Mutating a minibinder against a MarR family regulator

The surface covered by this minibinder was mostly helical, with methionine, leucine, isoleucine and valine side chains bordered by charged and polar ones. It belonged to a MarR family transcriptional regulator from Micrococcaceae, and the 65-residue binder laid its first two helices against it. All structures and binding outcomes here were computed, not measured.

Target sequence: MAENEQTISPAGRMHPASVHLRRILVLNDVMEYRMRMHLKTNDTDFQAMQQLMQLGPLTPSKLAGALHLTTAAITSVIDRLEKAGHAERVPHPTDRRGVLVKPTDSSVREAMAQLMPMILKTDSLVREMDDKEQQAVTRYLQGAADAVQERIDAMAQEFDGQSGDASGPATASSPNKTVRKEDK

Starting binder: PSEDERRLYEEFAELMKILHEKYERGEPDSGPAWHRLFLAYMAIMPGDIKSARKYVRELRRLLES

Folding the sequences together gives this model.
Amino acid sequence: MAENEQTISPAGRMHPASVHLRRILVLNDVMEYRMRMHLKTNDTDFQAMQQLMQLGPLTPSKLAGALHLTTAAITSVIDRLEKAGHAERVPHPTDRRGVLVKPTDSSVREAMAQLMPMILKTDSLVREMDDKEQQAVTRYLQGAADAVQERIDAMAQEFDGQSGDASGPATASSPNKTVRKEDK
Amino acid sequence: PSEDERRLYEEFAELMKILHEKYERGEPDSGPAWHRLFLAYMAIMPGDIKSARKYVRELRRLLES
Repeated sequence: MAENEQTISPAGRMHPASVHLRRILVLNDVMEYRMRMHLKTNDTDFQAMQQLMQLGPLTPSKLAGALHLTTAAITSVIDRLEKAGHAERVPHPTDRRGVLVKPTDSSVREAMAQLMPMILKTDSLVREMDDKEQQAVTRYLQGAADAVQERIDAMAQEFDGQSGDASGPATASSPNKTVRKEDK
Repeated sequence: PSEDERRLYEEFAELMKILHEKYERGEPDSGPAWHRLFLAYMAIMPGDIKSARKYVRELRRLLES
């Protein structure tokens, strides 16, 4: 035995956990598409619903800021959501001339009811493991989420500084949300 | 995880199952409860246990009324 050392390249294939993580990320895009179809909303209106559900009642200005939309565009979004029964305007508690936009209870119910089977199933899978296994899964998923978030933040710093607002959405065929409305 | 955190997660999962079973049976709309369930879930994701406990408590109160 002249040498016991192996000069081995990194493994010839990705770890199975990495493969499943990638699959989950891709499946999440499909699930959001299906949800939009179920709720009969376009992508922008669906994102507005998500903000309202997560953050609670918002002024139209705050909602526009969260979605990077103009005042005129957010008014149209809110009008469509009201007509569809997904949102409602209510009087602002401290600004007599202002309103807050809130999600309707029925829209929250429908969104949560569609997600519940998955939420219950995935939670039960981890809870069936022993404590050490649960800690290992938690550590891995936390690290993966942190890595994805870091990439998102880096992309935001790079791409937002070089927006192509002069030509509008140059890549209309881009999947998802690379199109931005870069108005003043 | 502390014993209190484990109890919080167990209670959340219990209330989630109750609410979904009511939905599956076509029981009357309990929209405020669904909203509290959502807020509890969104607080649990980043580990905001204080907010999660608040929303779980509110949800239980709504379901017991």

Each variant was built on the best design so far, called the template, and compared with it.

The first variant changed phenylalanine 38 to methionine and proline 46 to arginine, and against the starting template the predicted advantage went to the variant. Both sites lay in the binder's second helix. Met38 kept the ring's contacts with target Val108 and Met112, though not with Met53 in this model, while neither residue at position 46 held a steady contact. A flexible side chain may have suited the nonpolar patch, but neither mutation was tested alone. Both were carried forward.

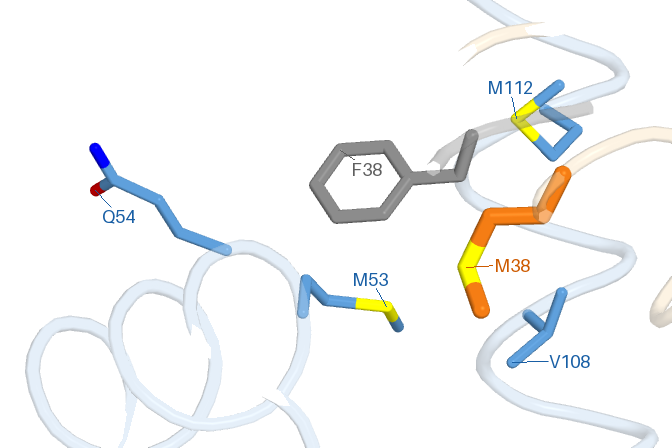
Phenylalanine 38 (old side chain, gray) to methionine (new, orange), with target Met53, Gln54, Val108 and Met112 in blue. In every panel, a dashed line is a polar contact in that particular model; the text counts only contacts that most of the models share.

When aspartate 29 to isoleucine was introduced into the template, predicted binding improved greatly. This binder loop residue had formed a salt bridge with target Arg109, whereas isoleucine had no lasting partner. Elsewhere, binder Leu19 gained contact with target Met116, and binder Trp34 lost target Ala113. Those changes did not readily explain so large a gain. Ile29 joined the template.

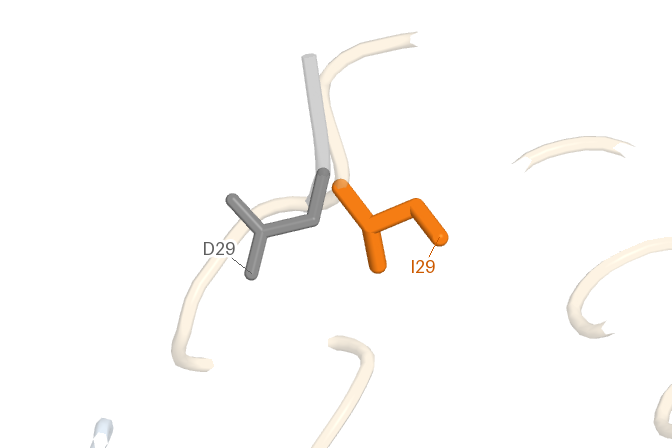
Aspartate 29 to isoleucine, with the old binder laid onto the new pose.

With leucine 19 changed to tyrosine and leucine 37 to phenylalanine, modelled binding was severely impaired. In the binder's first helix, Tyr19 lost the leucine's contact with target Met116, while in the second, Phe37 still lay against target Met112 and Met116. The rings may have been too bulky for these sites, though either could have been responsible. The template stayed as it was.

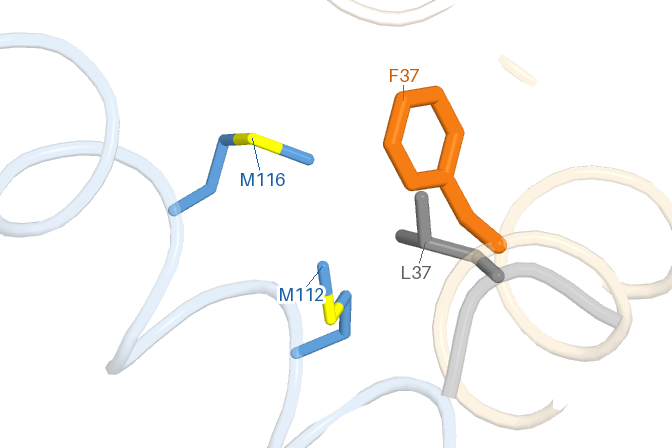
Leucine 37 to phenylalanine, beside target Met112 and Met116.

The model suggested that glutamate 10 to methionine, together with leucine 37 to lysine, strongly hindered recognition of the target. Binder Glu10, in the first helix, had only grazed target Arg127, whereas binder Leu37 had rested on target Met112 and Met116. The variant could not be placed reliably, so its contacts were unknown. Burying a charge among methionines is usually costly, which made the lysine the likelier suspect. Neither mutation was kept.

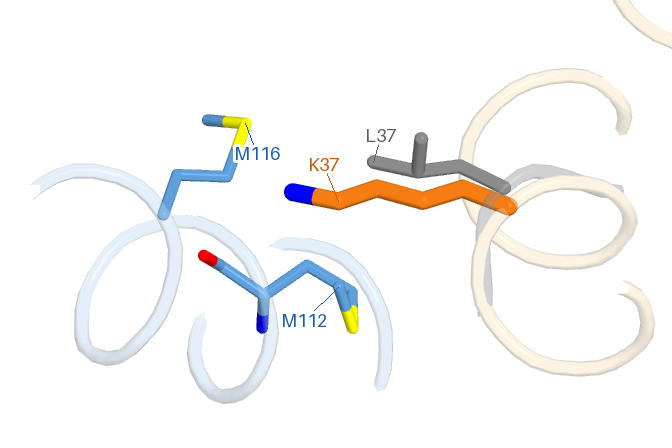
Leucine 37 to lysine near target Met112 and Met116, with the variant laid onto the template's pose.

Pairing lysine 17 to valine with tryptophan 34 to alanine was a large loss for predicted binding. Position 17, in the first helix, just brushed target Leu120 either way. Binder Trp34, in the second, had spanned target Arg109, Met112 and Met116, but alanine reached only Arg109. Binder Leu19 also lost target Met116, and binder His35 lost its packing and hydrogen bond with target Asp105. Removing the broad ring probably uncovered the methionines, although it was not tested separately. The pair was dropped.

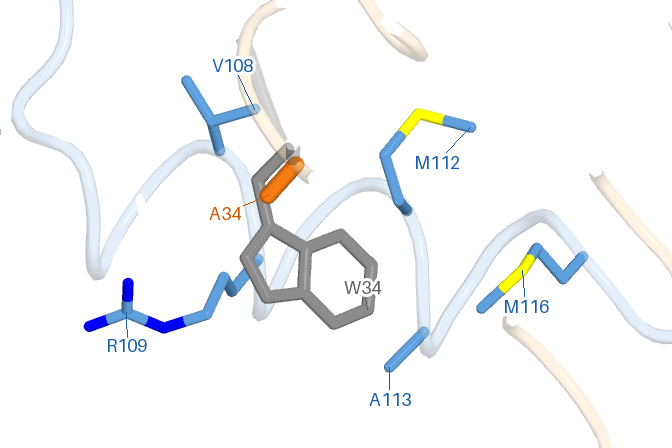
Tryptophan 34 to alanine, with target Val108, Arg109, Met112, Ala113 and Met116.

Had the template taken on histidine 20 to methionine, the expected result would have been a loss of binding. At this first-helix site, both side chains touched target Met116, Pro117 and Leu120, so the contacts did not explain the difference. Histidine's flat shape or polarity may have mattered, and it was retained.

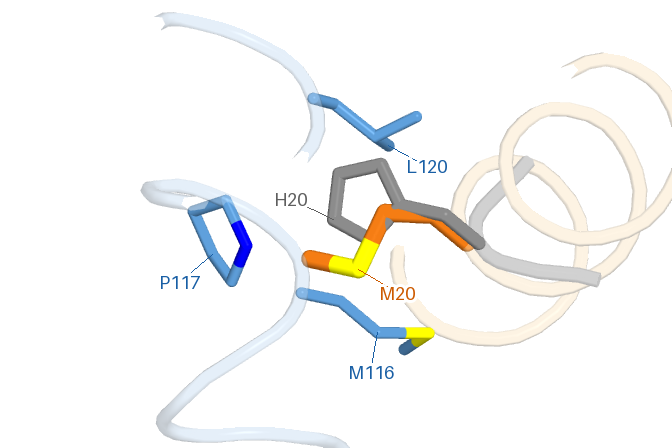
Histidine 20 to methionine, beside target Met116, Pro117 and Leu120.

Alanine 13 to arginine plus methionine 16 to isoleucine, set against the template, gave a predicted tie. Both sat in the first helix. Binder Ala13 had scarcely reached the target, while arginine formed a salt bridge with target Asp123 and a hydrogen bond with Ser124. It also pressed against the target's like-charged Arg127, which may have cancelled the benefit. Binder Ile16 preserved the contacts with target Met116, Ile119 and Leu120, and binder Tyr23 replaced Leu19 against that methionine. The template was unchanged.

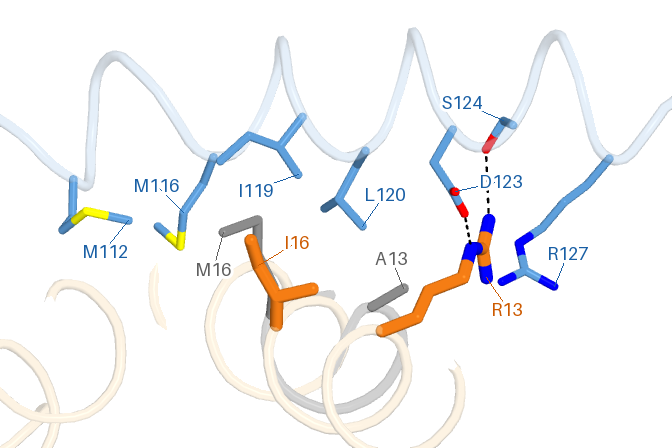
Alanine 13 to arginine and methionine 16 to isoleucine, with target Met116, Ile119, Leu120, Asp123, Ser124 and Arg127.

When histidine 20 to isoleucine and leucine 37 to tyrosine were introduced, computed binding weakened sharply. Of their former target partners, Ile20 kept only Leu120 and Tyr37 only Met112. The binder shifted, and its Met16 came away from target Met116, Ile119 and Leu120. Binder Tyr23 now met target Met116 and Leu120, and binder His35 hydrogen-bonded to the backbone of target Leu52, apparently without compensating. A large, polar-tipped ring at position 37 may have forced the move. Both mutations were discarded.

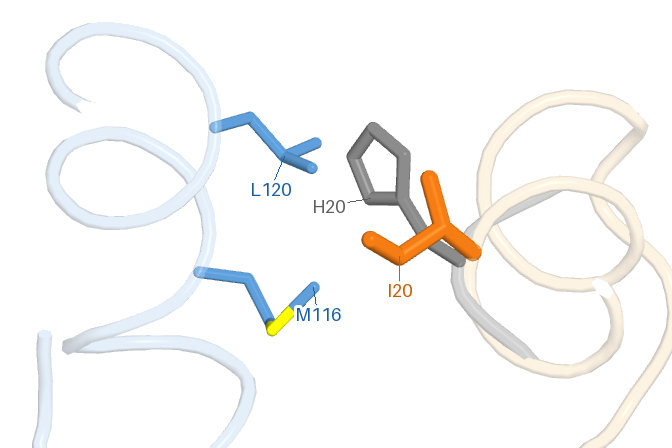
Histidine 20 to isoleucine near target Met116 and Leu120, with the old binder laid onto the new pose.

In predicted binding, the variant with alanine 13 to isoleucine and leucine 19 to valine was improved. Binder Ile13 settled against target Leu120 and Asp123, which alanine had only skimmed, and the smaller Val19 still reached target Met116. Binder Lys17 gained contact with target Leu120, while binder His20 and Leu37 lost target Pro117 and Met116, respectively. Filling the space at position 13 without adding charge was a plausible cause, but valine could have contributed too. Both entered the template.

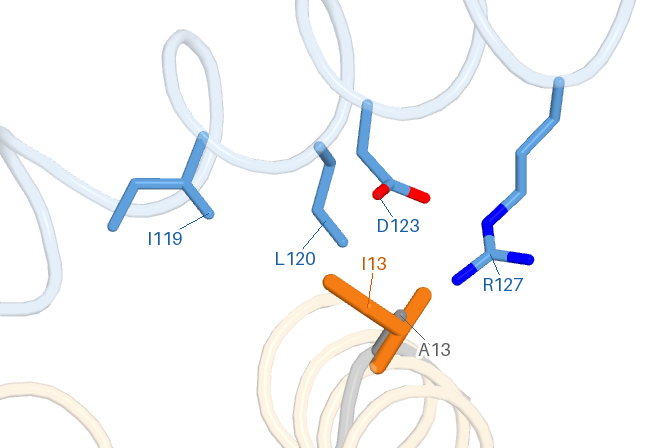
Alanine 13 to isoleucine, with target Ile119, Leu120, Asp123 and Arg127.

The model suggested that histidine 20 to isoleucine, this time alone, hindered recognition of the target. Isoleucine kept the contacts with target Met116 and Leu120 and even added Pro117, so lost partners were not the explanation. As with methionine, a nonpolar chain seemed a poor substitute for the polar ring. Binder His20 stayed.

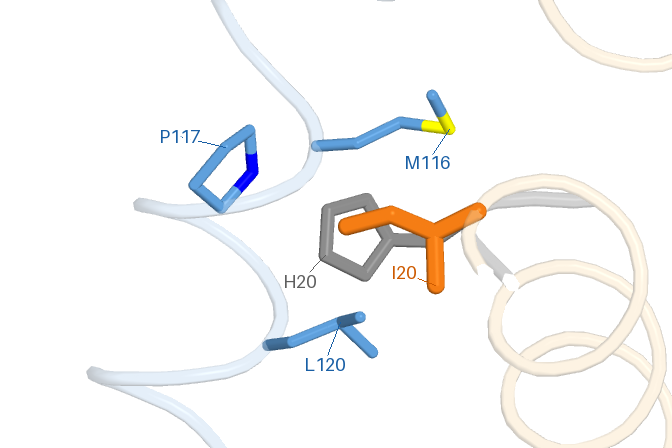
Histidine 20 to isoleucine, beside target Met116, Pro117 and Leu120.

Methionine 38 to arginine with leucine 39 to proline was a heavy loss for modelled binding. In the current template, binder Met38 touched target Met53, Val108 and Met112. Arginine left both methionines and lay against target Pro103 and Val108. Proline gave up the leucine's faint contacts with target Met53, Leu55 and Gly56. Binder Arg46 lost a hydrogen bond it had by then formed with the backbone of target Gln54, although binder His20 regained target Pro117. Either a charge in a nonpolar patch or a proline disturbing the second helix could have done the damage, and neither was kept.

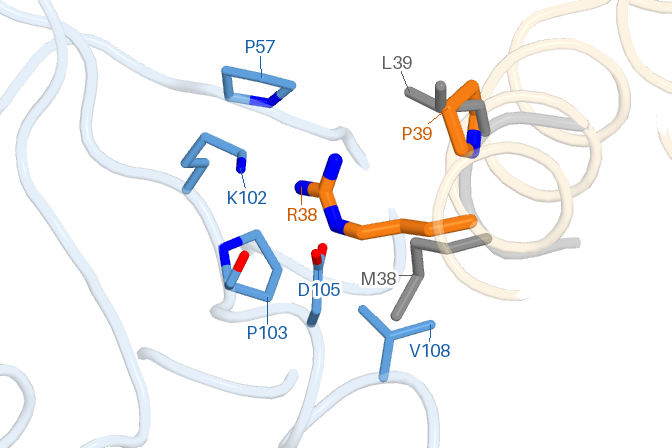
Methionine 38 to arginine and leucine 39 to proline near target Pro103, Asp105 and Val108, with the old binder laid onto the new pose.

Had the template adopted methionine 38 to phenylalanine and methionine 42 to tyrosine, the predicted result would have been weaker binding. Binder Phe38 added target Ala111 to the methionine's partners, and position 42, a helical turn away, stayed against target Gln54. Binder Tyr23, however, lost target Arg109. The rings may have subtly altered how the binder sat, and the template kept both methionines.

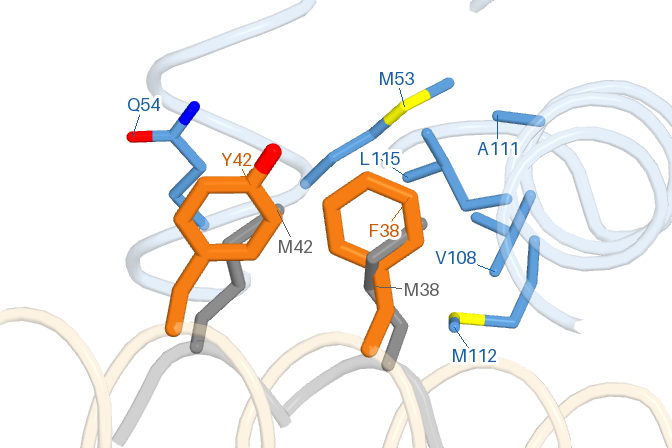
Methionine 38 to phenylalanine and methionine 42 to tyrosine, with target Met53, Gln54, Val108, Ala111 and Met112.

Methionine 38 to isoleucine with methionine 42 to asparagine, compared with the template, came out level in computed binding. Binder Ile38 covered the same nonpolar patch. Binder Asn42 stayed against target Gln54 and hydrogen-bonded to the backbone of target Met53, while binder Trp34 picked up target Val108. A new hydrogen bond often just replaces one to water, which may be why no advantage appeared. The template stood.

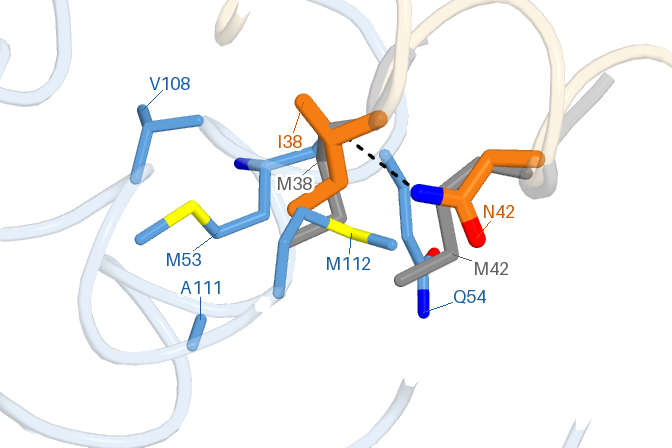
Methionine 38 to isoleucine and methionine 42 to asparagine, with target Met53, Gln54, Val108 and Met112.

When histidine 35 to alanine and methionine 38 to phenylalanine were introduced, predicted binding weakened. Binder His35, in the second helix, had lain against target Pro103, Asp105 and Val108 and hydrogen-bonded to the aspartate, whereas alanine hardly reached Val108. Binder Phe38 retained the methionine's partners. Binder His20 and Leu37 regained target Pro117 and Met116, respectively, but binder Tyr23 lost target Arg109. Losing the histidine's contacts was a plausible cost, though inseparable from the phenylalanine's effect. Neither mutation was carried forward.

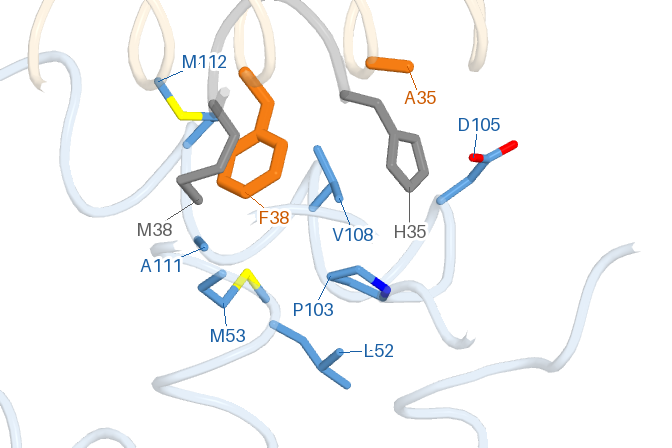
Histidine 35 to alanine and methionine 38 to phenylalanine, with target Met53, Pro103, Asp105, Val108 and Met112.

In modelled binding, the variant with histidine 35 to lysine and methionine 38 to phenylalanine was impaired. Lysine could in principle have paired with target Asp105, yet it found no stable partner. Binder Phe38 again met target Met53, Val108 and Met112. The surrounding changes seen with alanine recurred, and in addition binder Trp34 gained target Ala113 and binder Arg46 lost its bond to target Gln54. A complementary charge apparently did not replace the histidine's fit, though phenylalanine may have shared the blame. The template was retained.

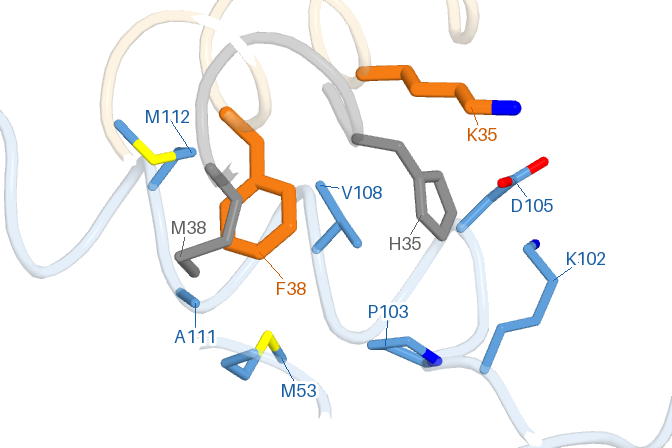
Histidine 35 to lysine and methionine 38 to phenylalanine, with target Met53, Pro103, Asp105, Val108 and Met112.

The best design overall carried alanine 13 to isoleucine, leucine 19 to valine, aspartate 29 to isoleucine, phenylalanine 38 to methionine and proline 46 to arginine. It was predicted to bind far better than the start, with a confidently modelled interface.

Final binder: PSEDERRLYEEFIELMKIVHEKYERGEPISGPAWHRLMLAYMAIMRGDIKSARKYVRELRRLLES

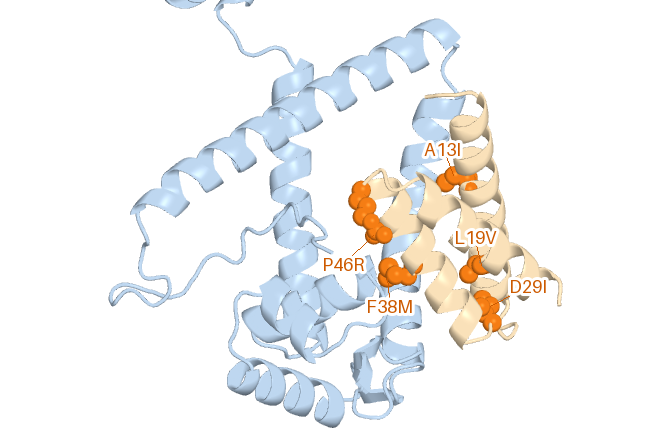
The whole final complex, with the target pale blue, the binder pale orange and the side chains that differ from the start as orange spheres.

The predictions favored a binder that covered the target's nonpolar stripe of Val108, Met112, Met116, Ile119 and Leu120 with closely fitting side chains. On the binder's first helix, that meant nonpolar Ile13, Met16 and Val19, flanked by Lys17 and Tyr23, with histidine preferred over methionine or isoleucine at position 20. On the second, it meant the broad ring of Trp34, a hydrogen-bonding His35, leucine at 37, methionine or perhaps isoleucine at 38, and Tyr41 against target Ile119. Binder Met42 and Arg46 met target Gln54 at the edge. In the loop, isoleucine was strongly preferred to aspartate at position 29, despite making no steady contact.

The predictions disfavored variants with charges at binder positions 37 or 38, aromatic rings at 19, 37 or 38, replacements for Trp34 or His35, or proline at 39, although all of those lessons came from paired mutations. Extra salt bridges and hydrogen bonds did not reliably improve predicted binding.